Substitutions in a minibinder for a RimI-like acetylase

The starting design is a 64-residue minibinder with two helices and a tail, modelled against a ribosomal protein S18 acetylase RimI-like enzyme from Burkholderiaceae.

Target: MTGTPVSGAAAAAEQPAVVSLRASTSADRDFLKTVFFSTRFDEFAASGLSVTEIDALLAQQFDMQESYYRRHYPAGRFDVVMSGDIPVGRLYHDWKRGRGLSVIDIALLPTFRGAGIGTRLMQALVERAAQAGLAVNLYVEVNNPVQSLYRRMDFVKCGENGIYESLRREAVPFGSIAEPLPGLQSSIAE

Starting design: MSSSSSSSKKERAKKKRKKAVKEWIKVFKKQQASSSSSEEDKLKALEKLWEELKGVFLNRLSDF

The predicted pose of the binder on its target:
Amino acid sequence: MTGTPVSGAAAAAEQPAVVSLRASTSADRDFLKTVFFSTRFDEFAASGLSVTEIDALLAQQFDMQESYYRRHYPAGRFDVVMSGDIPVGRLYHDWKRGRGLSVIDIALLPTFRGAGIGTRLMQALVERAAQAGLAVNLYVEVNNPVQSLYRRMDFVKCGENGIYESLRREAVPFGSIAEPLPGLQSSIAE
Amino acid sequence: MSSSSSSSKKERAKKKRKKAVKEWIKVFKKQQASSSSSEEDKLKALEKLWEELKGVFLNRLSDF
Repeated sequence: MTGTPVSGAAAAAEQPAVVSLRASTSADRDFLKTVFFSTRFDEFAASGLSVTEIDALLAQQFDMQESYYRRHYPAGRFDVVMSGDIPVGRLYHDWKRGRGLSVIDIALLPTFRGAGIGTRLMQALVERAAQAGLAVNLYVEVNNPVQSLYRRMDFVKCGENGIYESLRREAVPFGSIAEPLPGLQSSIAE
Repeated sequence: MSSSSSSSKKERAKKKRKKAVKEWIKVFKKQQASSSSSEEDKLKALEKLWEELKGVFLNRLSDF
């Protein structure tokens, strides 16, 4: 009998999976559609459309949004968020020396929300931006409960369009306690 | 000087988003009813719709 410890089963309580980023490829299209659908399905379902109609409509919106992001952020990073080996969301971000970091889009599948993953992602982004001497910019809907999280991270309102607020976090000295985020690399464009 | 409350701003944003959802549904249903439109024509109409409404649907940072 091998000397495998019996108590290892009791100590096998799940450890938090490592959150990391990897670049998306065309093979991720269906996954990214699922993430996108999860952020909008309910508001279209409330309008009385069938599931088949909602799927077709949201596929149109997904393609329009993806095309728009790639045109407007040609040097942007369009990452898949991983929890261990499991794809759980998207994080789109663009690093520019003159403008700072733009957080283009962040979304998680519903079953992975509320477990601190989004907070860890944002903490790592703001820490990396601070290390690079960059501000952080994003847009957030006025109705998004995450507003309070951004305020706790020292984001302040600097504009609005009636649906979204523009928020900015100024560059600060390094001192954040965010965990390292494997796969995060600042590619600072001119 | 007092400005719009956070609650009033949230209500205006809800109305604007709801209106945009209805507009997208209207265009979508029109396209489903019309068999004479080419795929190129449908794409052009969607591009026009996106340009009108992207300020509503462009960025949705969901709860996390």

The binder's first helix runs from target V142 past F44 to L57, its second lies along target Q60, M64 and Y68, and its tail reaches target I106 and V146. All structures, and all verdicts on whether binding rises, falls or holds, come from computation rather than measurement. Each trial alters the working design, the best so far.

1. Problem: What do R17->L and F57->R do? Solution: The predicted effect is negative. Binder R17 had salt bridges to target E43 and E141, which leucine cannot make. Binder R57 hydrogen-bonds to target Y68 but gives up the ring's contact with target F44 and Q61. Either loss could be responsible.

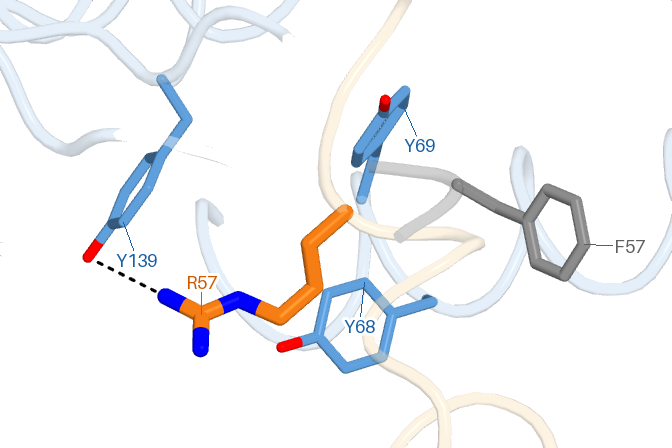
F57->R near target Y68, Y69 and Y139, with the old binder overlaid on the new pose (old side chain gray, new orange, target residues blue). Dashes in these pictures mark polar contacts in a single prediction; the text goes by what most predictions agree on, which may be fewer bonds.

2. Problem: How do E51->I and F57->K fare? Solution: Together they have a negative predicted effect. Binder position 51 has little target contact before or after. Binder K57 lies against target Y139 and Y164, leaving F44 and Q61, which hints that a positive charge replaces the ring poorly.

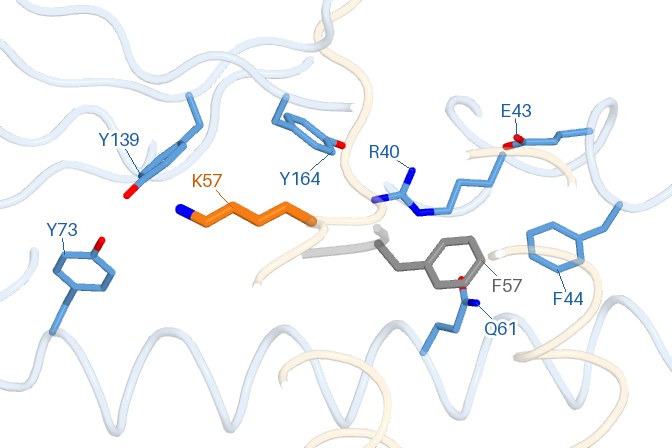
F57->K with target F44, Q61, Y139 and Y164.

3. Problem: What follows from W24->L and R60->K? Solution: The prediction is negative. Binder L24 keeps contact with target L57 and Q61 and adds F44, though it offers less surface than tryptophan. Binder K60 retains the charge but loses arginine's salt bridges to target E43 and E141. The two effects cannot be separated.

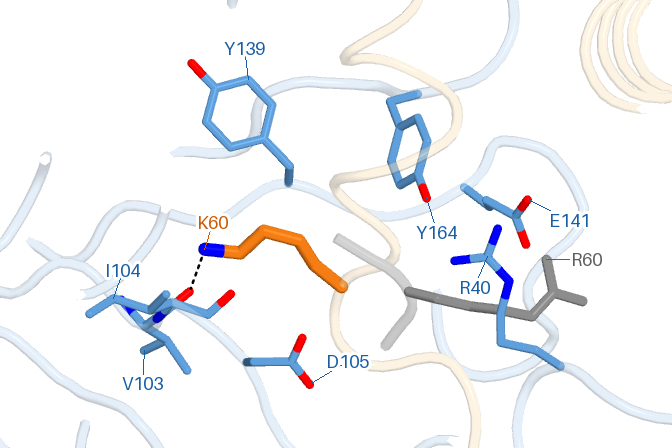
R60->K with target R40, D105 and E141.

4. Problem: What happens with R60->G and L61->G? Solution: The predicted effect is positive, and both enter the working design. The binder gives up R60's salt bridges and L61's nonpolar packing. In return, the backbone of binder G61 hydrogen-bonds to target D105 and I106, and binder S62 bonds to target N144 and Y150. Small, flexible glycines probably let the tail settle against the target's strand, outweighing the lost side chains.

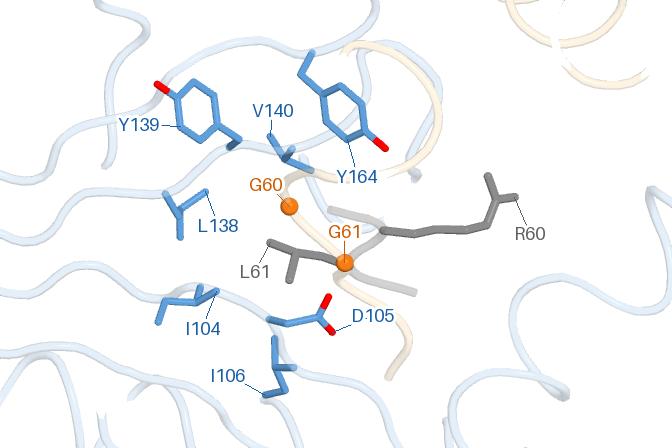
L61->G and R60->G with target D105, I106 and Y139.

5. Problem: What comes of F57->A and F64->Y? Solution: This pair's predicted effect is negative. Binder A57 loses the ring's contact with target R40 and F44. Binder Y64 keeps the same neighbors and adds a hydrogen bond to target Y150, although its hydroxyl may be costly to bury in this largely nonpolar pocket.

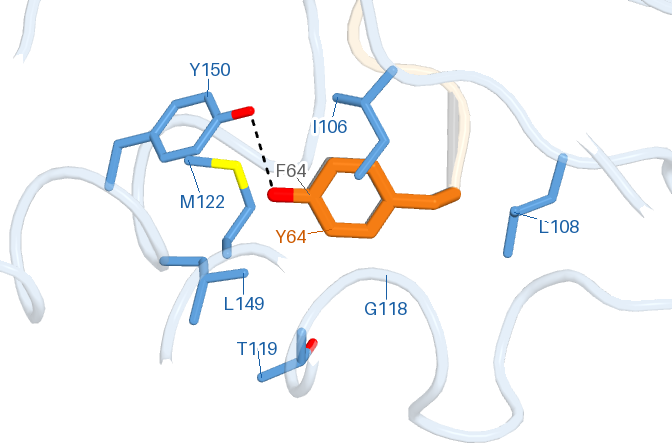
F64->Y with target I106, L108, L149 and Y150.

6. Problem: How do V56->A and L58->V compare with the working design? Solution: They come out negative in the prediction. Binder V56 rested on target I163 and bonded through its backbone to Y164; alanine only grazes them. Binder V58 still meets target Y68 but loses a backbone bond to Y69. Shorter side chains may fill this surface less well.

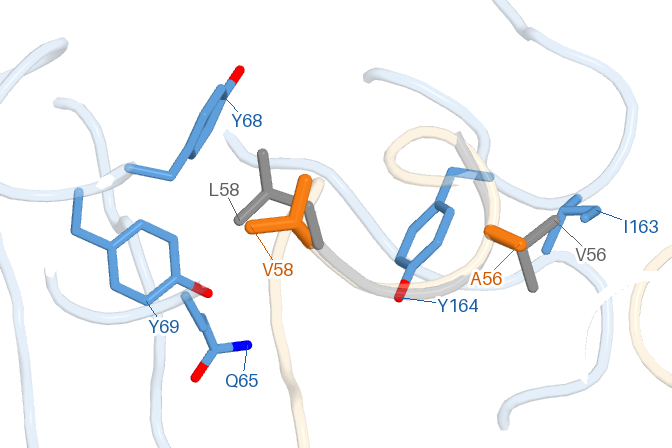
L58->V and V56->A with target Y68, Y69, I163 and Y164.

7. Problem: What do K9->T and G61->A bring? Solution: The predicted effect is neutral, and neither is kept. Binder T9 loses a salt bridge to target E160 but also sheds a like charge near target K157, perhaps an even trade. Binder A61 swaps backbone bonds with target D105 and I106 for bonds with Y139 and Y150, suggesting that the tail can accommodate a methyl group by shifting.

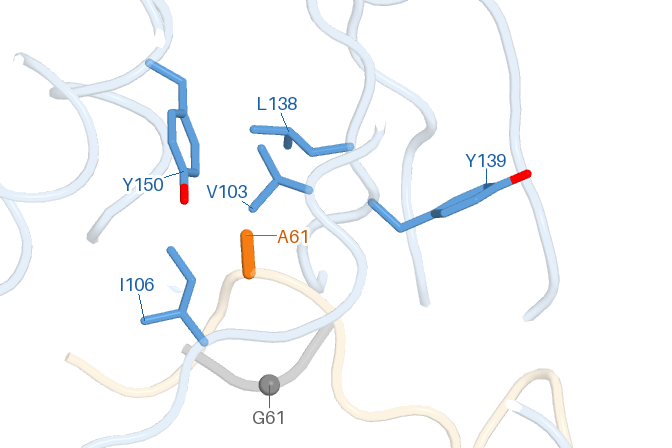
G61->A near target I106, L138, Y139 and Y150, with the old binder overlaid on the new pose.

8. Problem: What about K10->R and L46->F? Solution: A negative effect is predicted. Binder R10 keeps lysine's contacts with target V142 and N143, and binder F46 reaches target M64 as well as Q60. Binder G61 loses its bond to target D105, but the contacts offer no clear explanation.

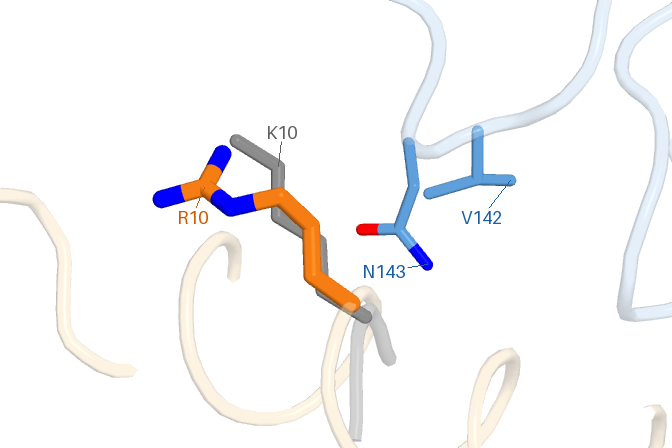
K10->R with target V142 and N143.

9. Problem: Where do G61->R and F64->E lead? Solution: Their predicted effect is negative. Binder R61 touches target Y139 but loses the backbone bonds to D105 and I106. Binder E64 makes no lasting contact, vacating the pocket lined by target I106, L108, V146 and L149. Bulk at 61 and a charge unsuited to that greasy pocket could each dislodge the tail.

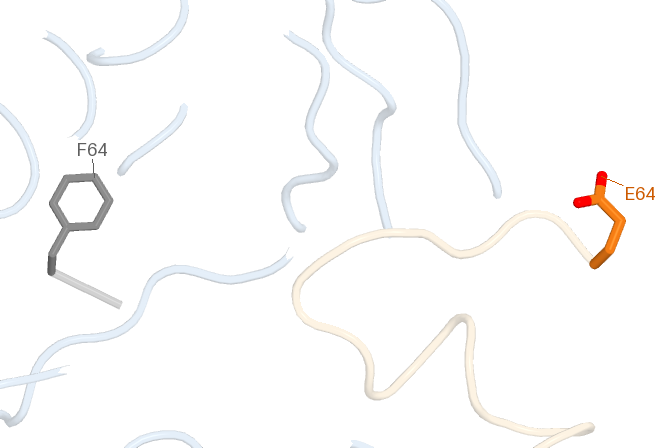
F64->E, with the old binder overlaid on the new pose and no target residue near enough to draw.

10. Problem: What results from F28->K and F57->A? Solution: The predicted effect is strongly negative, and the binder can no longer be placed reliably. Binder F28 had covered target E53, A56, L57 and Q60, while binder F57 met target R40 and F44. Trial 5 also contained F57->A and kept a pose, so losing F28, or both rings together, probably explains the severity.

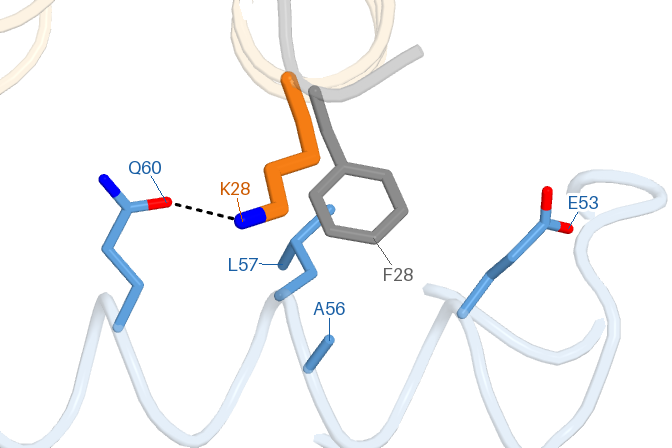
F28->K with target E53, A56, L57 and Q60.

11. Problem: How do I25->V and L43->Q perform? Solution: The prediction is positive, and both join the working design. Binder V25 keeps target F44 and L49 and adds S47; binder F28 now reaches target L49, and binder W24 hydrogen-bonds to target Q60. Valine may let the helix sit closer. Binder Q43 only brushes target M64, and a polar residue may suit a spot where leucine had no stable target partner. Neither can be credited alone.

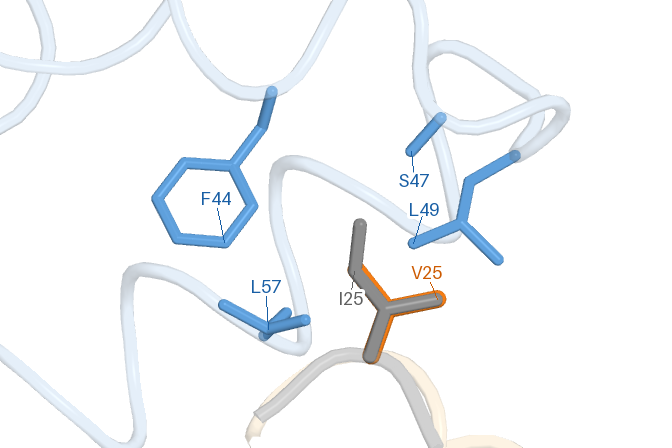
I25->V with target F44, S47, L49 and L57.

12. Problem: What do V21->K and D63->N change? Solution: The predicted effect is negative. Binder N63 preserves aspartate's contacts with target T39 and A107 and its backbone bonds to I106 and L108. Binder K21 adds a bond to target E43's backbone, but binder F57 loses target F44 and binder V25 loses target S47. A long, charged side chain may disturb this patch.

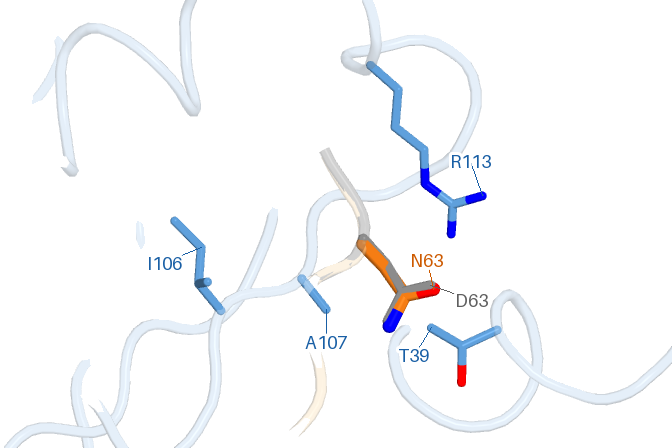
D63->N with target T39, I106, A107 and R113.

13. Problem: What is the effect of G55->N and N59->I? Solution: It is predicted to be neutral, so the working design stands. Binder N55 adds a hydrogen bond to target N161, and binder I59 lies against target Y68 and Y164. Binder F57, however, loses its packing with target R40 and F44, so gains and losses may cancel.

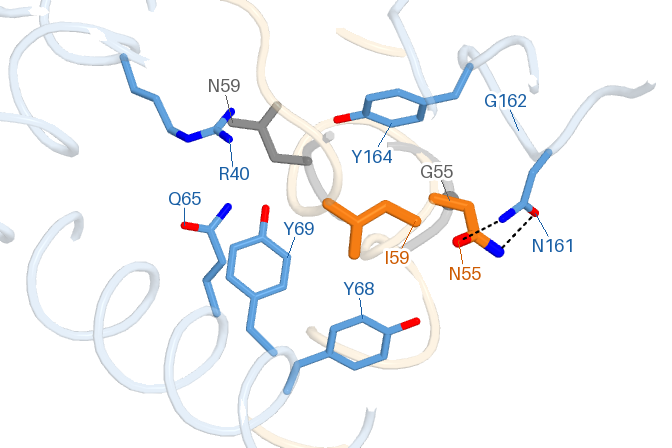
N59->I and G55->N with target Y68, N161 and Y164.

14. Problem: How do S62->G and D63->N turn out? Solution: The predicted effect is neutral, and neither is carried forward. Binder G62 loses serine's contacts with target V146 and Y150 but keeps the backbone bond to N144, while binder N63 matches aspartate's contacts. The main chain seems to matter more than these side chains.

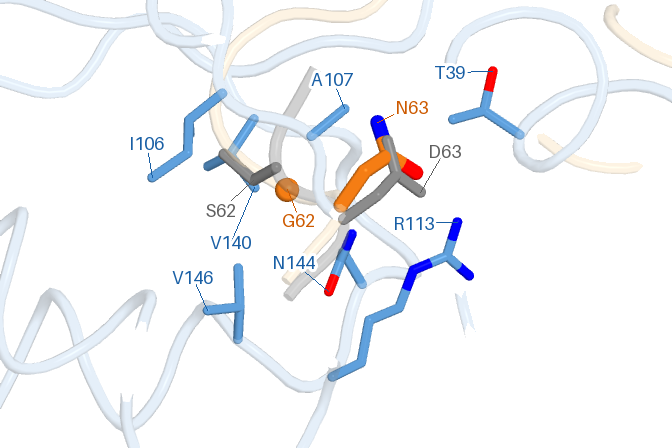
D63->N and S62->G with target T39, A107, N144 and V146.

15. Problem: What do K14->R and D63->N produce? Solution: The prediction is neutral, leaving the working design as it is. Binder residue 14 only skims target N143 either way, and binder N63 retains the same contacts. This tolerance of D63->N points to V21->K as the likely cause of the decline in trial 12.

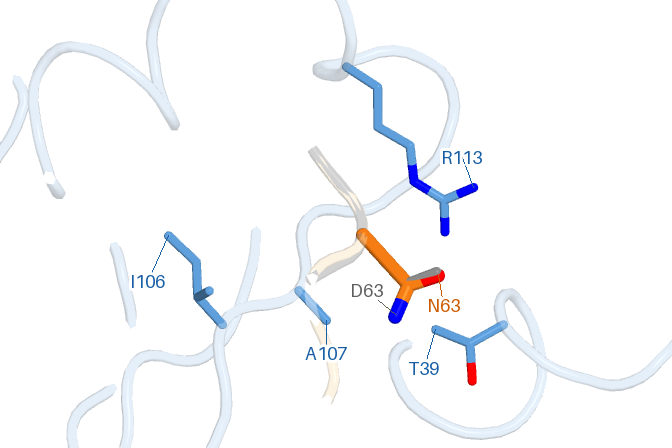
D63->N with target T39, I106, A107 and R113.

The best design overall carries I25->V, L43->Q, R60->G and L61->G. It has a confidently modelled interface and is predicted to bind better than the start.

Final design: MSSSSSSSKKERAKKKRKKAVKEWVKVFKKQQASSSSSEEDKQKALEKLWEELKGVFLNGGSDF

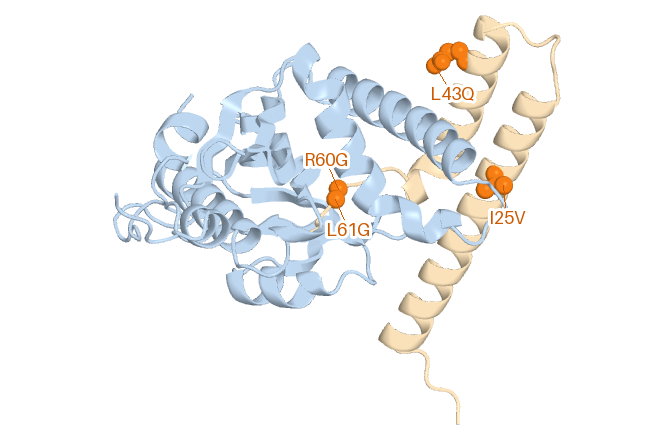
The final complex, with the target pale blue, the binder pale orange and side chains that differ from the start as orange spheres.

For this target, the predictions favor a nonpolar binder face over target F44, L49 and L57, with valines at binder 21 and 25 and aromatic rings at 24 and 28. They also favor keeping binder R17 beside target E43 and E141, along with binder V56, F57 and L58, although most of this evidence comes from paired substitutions.

The binder's tail does best with glycine at 60 and glycine or alanine at 61, backbone hydrogen bonds along target D105 to L108, and F64 in the nonpolar pocket. Binder positions 14, 55, 59, 62 and 63 appear to tolerate some change. The predictions argue against charges at binder 21, 28, 57 or 64, bulk at 61, and trimming the side chains at 56 to 58.